Designing a minibinder for an Activator of Hsp90 ATPase homologue 1/2-like protein

Target sequence: MTDAQAVESLSLELTRVFQATRENVFRAWVDKDELKHWWGPKGFNTEIDTFDATPGGAYRLCMRAPDDSEHWLHGEFKEISPHDFLSMTWIWEGGDMAGHEMLVSITFTAVGDATEIKLTHSNLPSEGAVTAHNEGWTSALECFQETITGSA

Starting binder sequence: MSEKEKIYIELQKQLNYIEKLLEIGKKSLADVFIEAMKEFKKLIKKMEKIDKSIANKFKTELLDLWLQFDVRINRN

Predicted structure:
């Protein structure tokens, strides 16, 4: 018996508050035309192949890194509770993580006229992956923050 | 030493170098980091022609390094 259970339970959690309504914040996660403007760490460009934001719907997208390397991922939307909750599977297509299913869940909570999100990314395969994805999400959510403040 | 072992050693050295760039974590290293990542990718492609399993391990490292770039380098 290894520490497989501890690795299997590896997760990260991020909490952020955005000065936008729950409806607007939620839409940025389920509308592909909005999502492509902020998705991924700064320096990446997102290309969407499929994006069906309905329960059981599939998505597949590419995160193109600054060196033009392509990092494809896909998954399935599991639960969608409009303006409240969203969850989806997350499967990288390359590397030794190919086919390793993870779960991303986001809770959207009104705080006055603002929205707090709580993002969980679970079933990460290693502590190194936890660190990397935490920092990737940190950058992506800052891109999102910039998108909201520049929403003209 | 076999070609595979030589390339593996180069991959480990390049990975260690990139990890040190992340540890330093200064925006002035952004271009150096990007060039180091391009060299890493070239080595991974060489390994892929020899041993896909080993190459795949380093492809995961490549992704993980890119995920850290903005926070560790580009914003400092």
């Amino acid at each position: 018996m290894t520490d497989a259970q501890a690795v299997e339970s590896l997760s990260l959690e991020l909490t952020r508050v955005f000065q936008a309504t729950r409806e607007n914040v939620f839409r940025a996660w389920v509308d592909k035309d909005e999502l492509k403007h902020w998705w991924g760490p700064k320096g990446f460009n997102t290309e969407i192949d499929t994006f069906d934001a309905t329960p059981g719907g599939a998505y597949r997208l590419c995160m193109r890194a600054p060196d033009d390397s392509e990092h494809w991922l896909h998954g399935e939307f599991k639960e969608i509770s409009p303006h409240d909750f969203l969850s989806m599977t997350w499967i990288w297509e390359g590397g030794d993580m190919a086919g390793h299913e993870m779960l991303v869940s986001i809770t959207f909570t009104a705080v006055g006229d603002a929205t707090e999100i709580k993002l969980t990314h679970s079933n990460l395969p290693s502590e190194g992956a936890v660190t990397a994805h935490n920092e990737g999400w940190t950058s992506a959510l800052e891109c999102f923050q910039e998108t909201i403040t520049g929403s003209a | 030493m076999s070609e595979k072992e030589k390339i593996y050693i180069e991959l480990q050295k390049q990975l260690n170098y990139i990890e040190k760039l992340l540890e330093i974590g200064k925006k002035s290293l952004a271009d150096v980091f990007i060039e180091a990542m391009k060299e890493f990718k070239k080595l991974i492609k060489k390994m892929e022609k020899i041993d896909k399993s080993i190459a795949n391990k380093f492809k995961t490292e490549l992704l993980d390094l890119w995920l850290q770039f903005d926070v560790r380098i580009n914003r400092n």

The target is an Activator of Hsp90 ATPase homologue 1/2-like C-terminal domain-containing protein from Alphaproteobacteria. Its site includes a helical face from Ala132 to Glu142, the strand residues His71 and Trp92, and loops around Lys42, Asp67 and Asp96. The 76-residue binder meets this surface mainly with helix 3, while helix 2 reaches target Asp67. All structures and binding outcomes here come from computer models, not measurements.

Each variant is made from, and compared with, the reference: the best design so far, initially the starting binder.

Variant 1. Would you expect p.Thr60Asn to loosen the binder's hold on the target? Prediction: yes, it loosens greatly. In helix 3, binder Thr60 hydrogen-bonds to both the side chain and the backbone of target Asp96 and rests against target Met97. Asparagine still touches this loop, from Gly95 to Met97, but makes neither bond, and binder Asn56 loses its packing against target Asp96. This suggests that touching the loop is no substitute for hydrogen bonding to it.

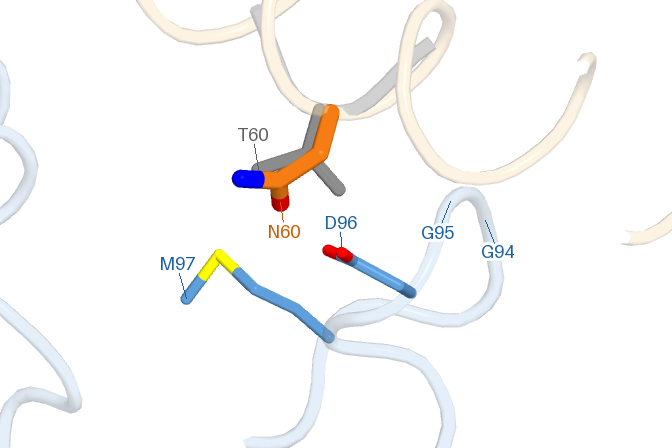
Binder p.Thr60Asn, with the old side chain in gray, the new one in orange, and target Gly94, Gly95, Asp96 and Met97 in blue. Only one of the repeated predictions is pictured each time, with dashes for its possible hydrogen bonds; only those that persist from model to model count as bonds in the text.

Variant 2. Is it true that p.Leu67Tyr would impair recognition of the target? Prediction: true, recognition is severely impaired. Binder Leu67, in helix 3, nestles against target Pro41, Ala132 and His133, with a backbone hydrogen bond to target Gly136. With tyrosine, the binder cannot be placed reliably. The two helices approach closely here, so there is probably too little room for a long, rigid aromatic side chain.

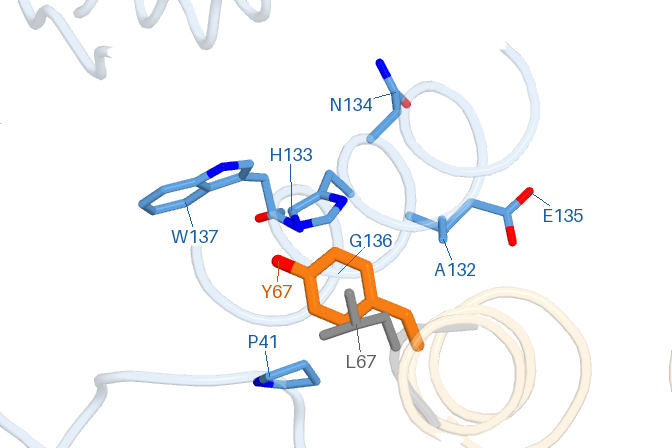
Binder p.Leu67Tyr, overlaid on the earlier design's pose, with target Pro41, Ala132, His133 and Gly136.

Variant 3. What is your verdict on p.Asp70Arg with p.Asn74Val: a help, a hindrance, or neither for binding? Prediction: a major hindrance. In helix 3, binder Asp70 lies against target Lys42 and hydrogen-bonds to target Ser139, whereas binder Asn74 only grazes that lysine. The variant has no dependable binding geometry. Putting a positive arginine beside a lysine is a plausible cause, but the two replacements cannot be judged separately.

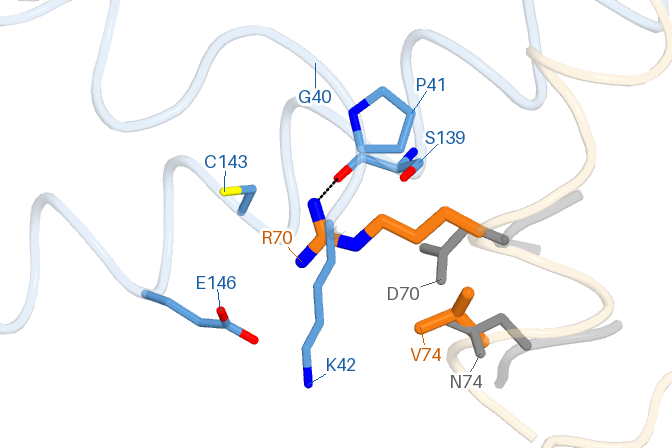
Binder p.Asp70Arg and p.Asn74Val, with target Pro41, Lys42, Ser139 and Cys143.

Variant 4. If you tried p.Lys59Ala, what outcome for binding would you anticipate? Prediction: a steep decline. Binder Lys59, in helix 3, merely brushes target Gly95, yet trimming it to alanine leaves the binder's placement uncertain. Alanine generally suits a helix, and so faint a contact does not explain so large a loss.

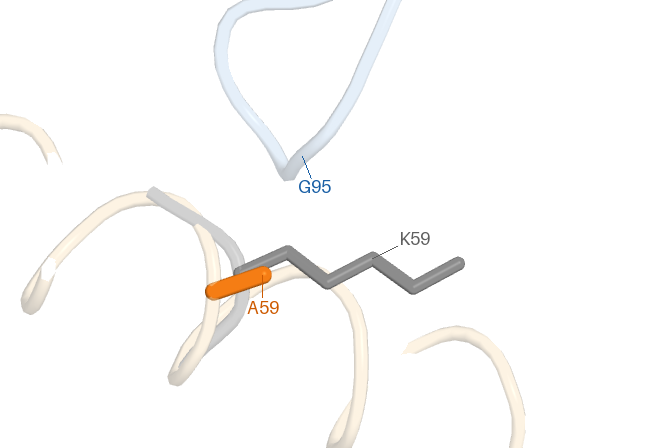
Binder p.Lys59Ala, superimposed on the earlier design's pose, with target Gly95.

Variant 5. Is there any binding penalty from p.Thr60Pro? Prediction: yes, a heavy one. Proline lacks the hydroxyl that binder Thr60 can offer to target Asp96, and no convincing complex emerges. It also has no backbone amide hydrogen, so it may distort helix 3 as well as give up the hydrogen bonds to the target loop.

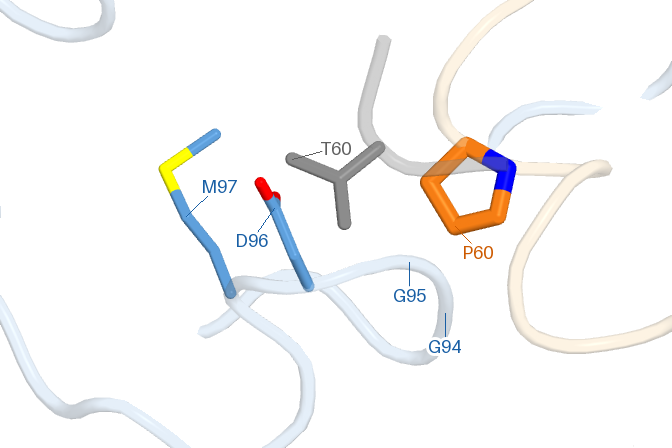
Binder p.Thr60Pro, with target Gly94, Gly95, Asp96 and Met97.

Variant 6. Can you determine whether binding rises after p.Leu67Tyr with p.Gln68Trp? Prediction: no, it falls sharply. In the reference, these helix 3 neighbours both touch target Ala132, and binder Gln68 also lies along target Glu135. With two bulky aromatics, the binder finds no clear position. Tyrosine alone is already damaging in variant 2, so tryptophan evidently fails to rescue it, although its own effect remains unknown.

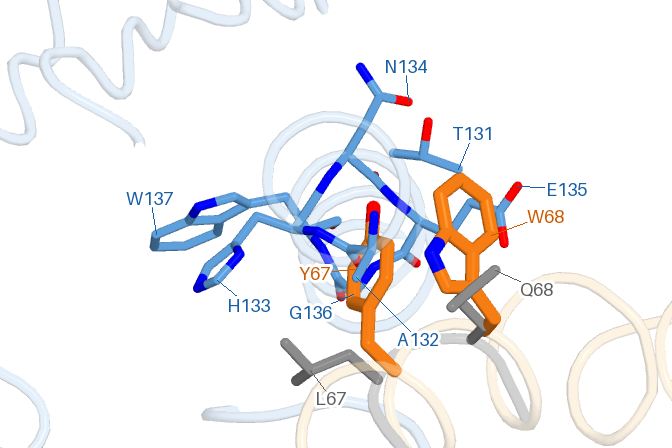
Binder p.Leu67Tyr and p.Gln68Trp, overlaid on the earlier design's pose, with target Ala132, His133, Glu135 and Gly136.

Variant 7. Would you expect p.Thr60Asp to loosen the binder's hold? Prediction: no, it tightens it. Binder Asp60 sits against target Gly95, Asp96 and Met97 and hydrogen-bonds to the backbone of the last two, whereas threonine bonds only to Asp96. A carboxylate is a good acceptor for backbone amides, which may explain why it outdoes asparagine. That grip apparently outweighs the nearby negative charge of target Asp96 and the loss of hydrogen bonds from binder Lys41 and Trp66 to target Asp67. This variant replaces the starting binder as the reference.

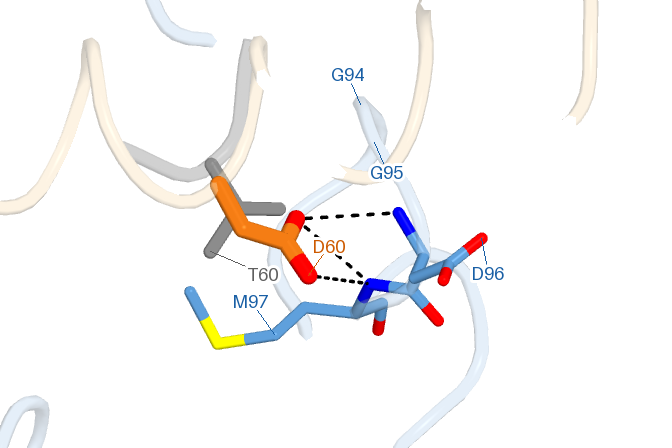
Binder p.Thr60Asp, with target Gly94, Gly95, Asp96 and Met97.

Variant 8. Suppose someone claims that p.Lys41Arg impairs recognition: is that true? Prediction: true, recognition is impaired. Binder Lys41, in helix 2, forms a salt bridge with target Asp67. Arginine keeps the bridge and also touches target Ser69, while binder Ile34 gains contact with target Asp67. These additions do not account for the decline, a reminder that more contact need not mean a better design. Lysine stays.

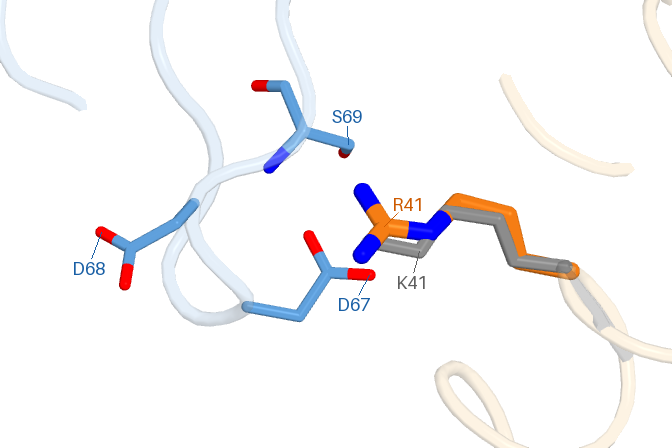
Binder p.Lys41Arg, with target Asp67, Asp68 and Ser69.

Variant 9. How would you judge p.Leu63Ala: a help, a hindrance, or neither? Prediction: a serious hindrance. Binder Leu63 reaches from helix 3 to the rings of target His71 and Trp92, a surface well suited to a sizeable nonpolar side chain. With alanine, the bound arrangement becomes doubtful. A lone methyl group is probably too short to cover those rings.

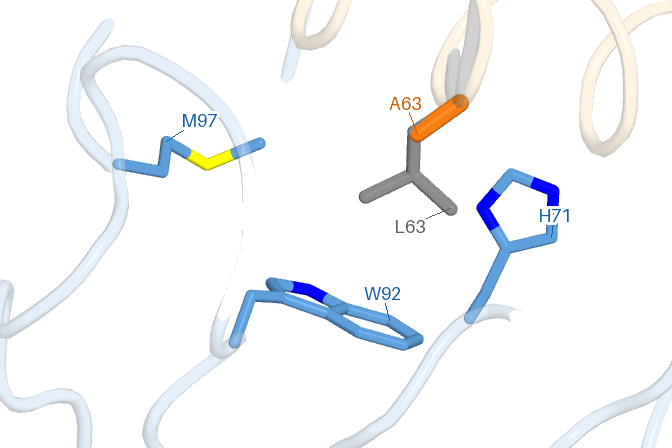
Binder p.Leu63Ala, laid over the earlier design's pose, with target His71, Trp92 and Met97.

Variant 10. What would you anticipate for binding if you tried p.Ile34Ala? Prediction: a large decline. In the current reference, binder Ile34 in helix 2 leans on target Pro66, pairing two nonpolar side chains. The alanine variant cannot be positioned with confidence. It may lose that contact, or loosen the packing of the binder's own helices.

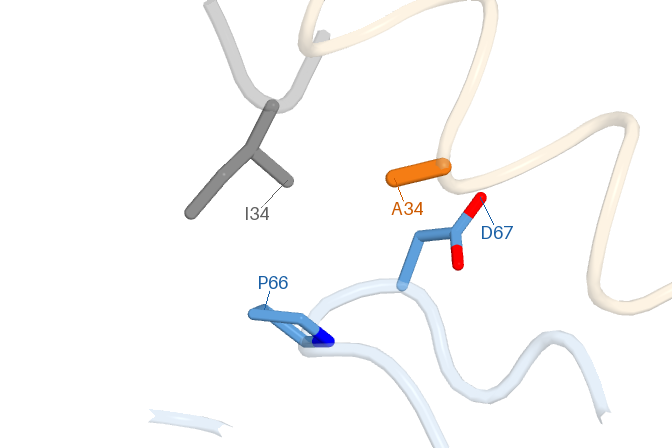
Binder p.Ile34Ala, superimposed on the earlier design's pose, with target Pro66 and Asp67.

Variant 11. Does p.Met37Leu carry any binding penalty? Prediction: yes, a severe one. Binder Met37, in helix 2, has only glancing contact with target Asp67, yet leucine leaves no trustworthy fit. The interface contacts do not explain this. Perhaps branched leucine sits less well within the binder than flexible methionine does.

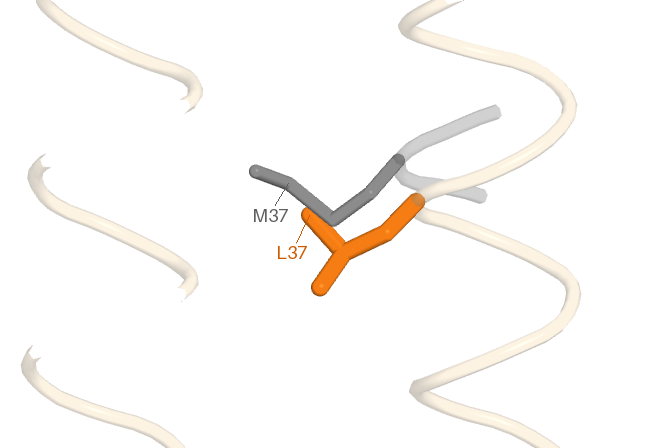
Binder p.Met37Leu, with no target residue near enough to be drawn.

Variant 12. Does binding rise after p.Ile34Asp with p.Asp70Arg? Prediction: no, it falls a long way. The first replacement puts a charge where the binder meets nonpolar target Pro66. The second reverses the charge beside target Lys42 and removes the aspartate bonded to target Ser139. No reliable complex results, even though arginine might relieve repulsion from nearby target Glu142. Either replacement, or both, could be responsible.

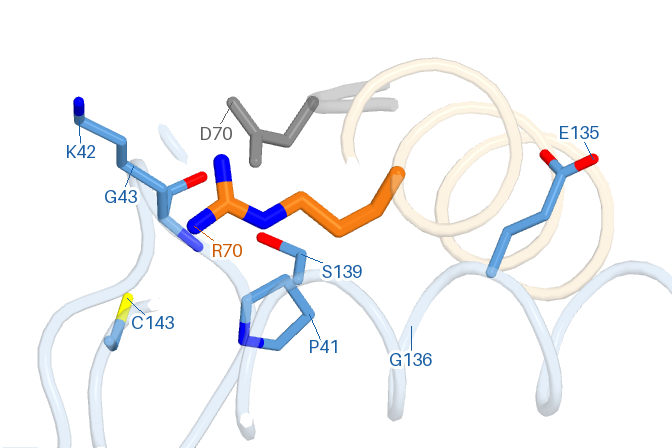
Binder p.Asp70Arg, overlaid on the earlier design's pose, with target Lys42, Glu135, Gly136 and Ser139.

Variant 13. Would you expect the hold on the target to loosen with p.Gln68Met? Prediction: no, it tightens. Binder Met68 touches the same target residues as glutamine, Ala132 and Glu135, so no new partner explains the gain. Methionine has a similar reach without the polar amide, and may better suit the alanine's methyl group and the glutamate's carbon stem. The reference now carries Met68 along with Asp60.

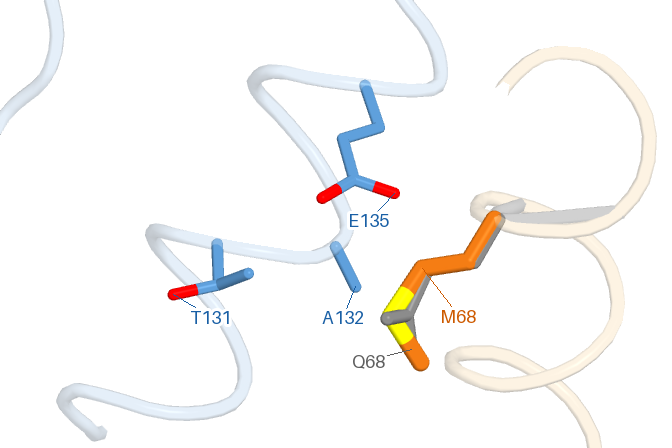
Binder p.Gln68Met, with target Thr131, Ala132 and Glu135.

Variant 14. Is it true that p.Lys57Phe with p.Asn74Thr would impair recognition? Prediction: true, and greatly so. These positions lie far apart on helix 3: in the reference, binder Lys57 forms a salt bridge with target Asp96, and binder Asn74 skims target Lys42. The variant's placement is unresolved. Phenylalanine cannot keep the bridge, which is a likely cost, though the threonine may contribute too.

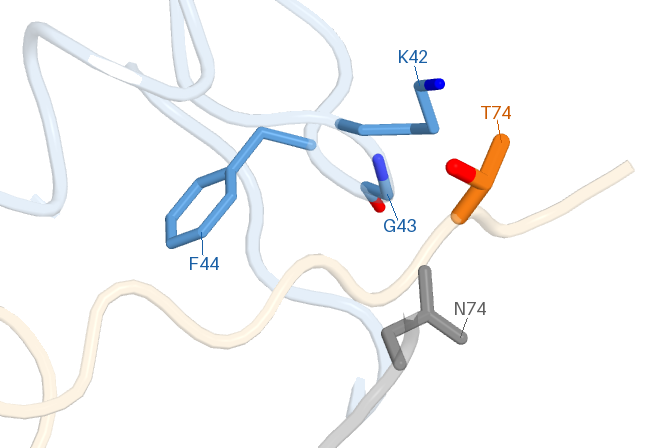
Binder p.Asn74Thr, laid over the earlier design's pose, with target Lys42, Gly43 and Phe44.

Variant 15. Could you give a verdict on p.Lys38Leu with p.Leu67Asn: help, hindrance, or neither? Prediction: a great hindrance. Binder Lys38, in helix 2, rests on target Asp67, while binder Leu67 meets target Ala132 and His133. The pair removes a positive charge beside an acid and makes a nonpolar contact polar, and no credible binding mode remains. Both changes look unfavorable, but their shares cannot be separated.

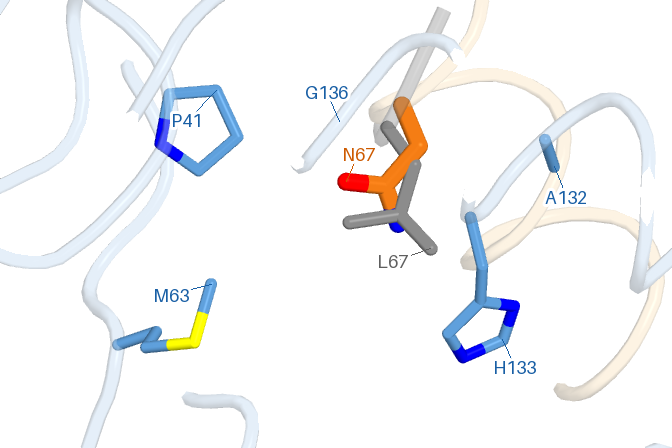
Binder p.Leu67Asn, superimposed on the earlier design's pose, with target Pro41, Met63, Ala132, His133 and Gly136.

Variant 16. If you tried p.Leu62His with p.Asp64Glu, what would you anticipate for binding? Prediction: an improvement. In helix 3 of the reference, binder Leu62 scarcely reaches target His71, whereas histidine hydrogen-bonds to target Asp67. Binder Glu64, one carbon longer than aspartate, keeps the contact with target Ala132 and adds target Ala129. Binder Trp66 also regains its hydrogen bond to target Asp67, while binder Phe69 loses contact with target Pro66. The new bonds and longer reach may both help, so the credit belongs to the pair. Both replacements enter the reference.

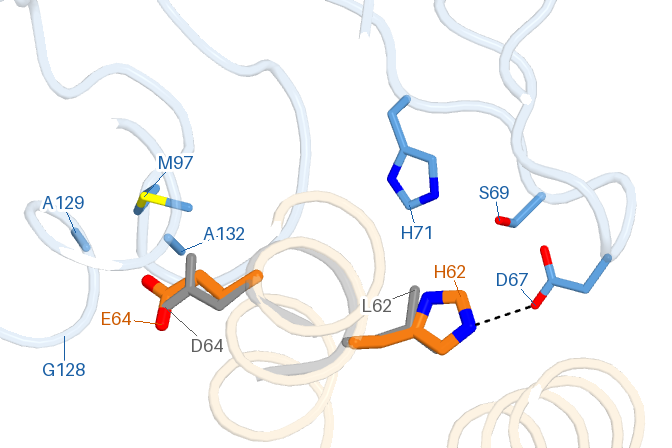
Binder p.Leu62His and p.Asp64Glu, with target Asp67, His71, Ala129 and Ala132.

Variant 17. Any binding penalty from p.Asp70Lys? Prediction: yes, a large one. Lysine gives up the aspartate's contact with target Lys42 and its hydrogen bond to target Ser139, forming a salt bridge with target Glu135 instead. Binder Val71 and Arg72 both lose their packing against that glutamate, and Val71 also parts from target Thr138, although binder Met37 gains contact with target Asp67. The new bridge seems a poor trade for the disrupted fit along the target helix, and aspartate stays.

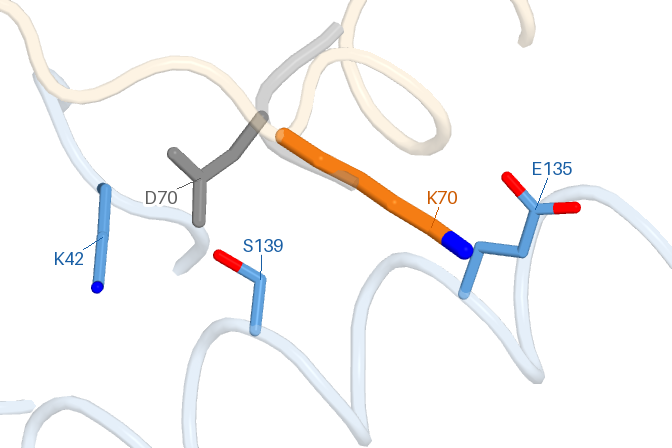
Binder p.Asp70Lys, with target Lys42, Glu135 and Ser139.

Variant 18. Can you work out whether binding rises after p.Asn56Asp? Prediction: no, it falls steeply. Binder Asn56, in helix 3, lies against target Gly95 and Asp96, with a backbone-to-backbone hydrogen bond to the latter. Aspartate has nearly the same shape, yet leaves the complex poorly defined. Its charge is probably unwelcome near target Asp96 and binder Asp60, perhaps without the compensating bonds available at position 60. Asparagine stays.

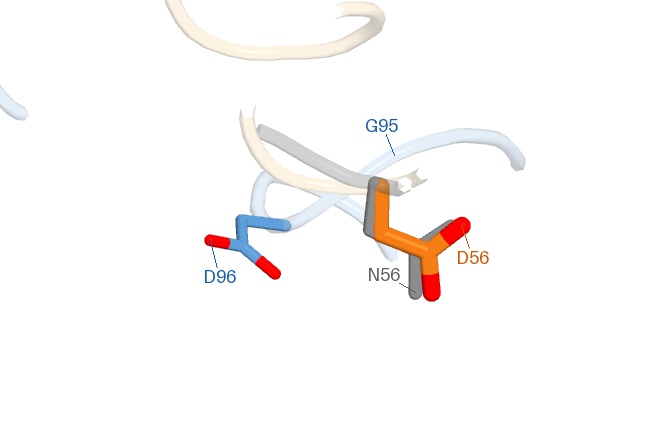
Binder p.Asn56Asp, overlaid on the earlier design's pose, with target Gly95 and Asp96.

The best design overall is variant 16, which carries p.Thr60Asp, p.Leu62His, p.Asp64Glu and p.Gln68Met. It is predicted to bind far better than the starting binder, and its interface is modelled with confidence.

Final binder sequence: MSEKEKIYIELQKQLNYIEKLLEIGKKSLADVFIEAMKEFKKLIKKMEKIDKSIANKFKDEHLELWLMFDVRINRN

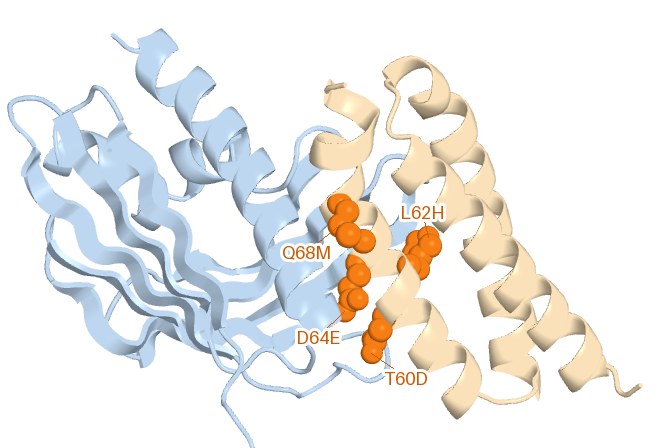
The whole final complex, with the target in pale blue, the binder in pale orange, and side chains that differ from the start as orange spheres.

The predictions favor a binder whose helix 3 presents a nonpolar centre flanked by polar anchors. In the centre, binder Leu63 covers target His71 and Trp92, while binder Leu67 and Met68 fit against the target helix around Ala132. At one end, binder Asp60 and a neutral Asn56 hold the backbone of the target's Asp96 loop. At the other, binder Asp70 meets target Lys42 and Ser139. Binder His62 and Glu64 are favored as a pair, and helix 2 contributes Ile34 against target Pro66 and lysines beside target Asp67. Binder Trp66 spans target Phe44 and Ala65 to Asp67, binder Val71 rests on the target helix, and binder Arg72 and Arg75 pair with target Glu135 and Glu142, although no variant tests these binder positions.

The predictions argue against asparagine or proline at binder position 60, alanine at 34 or 63, tyrosine at 67, a positive charge at 70 and a negative one at 56. They also favor keeping binder Met37, Lys41 and Lys59, where even mild-looking replacements are computed to weaken binding.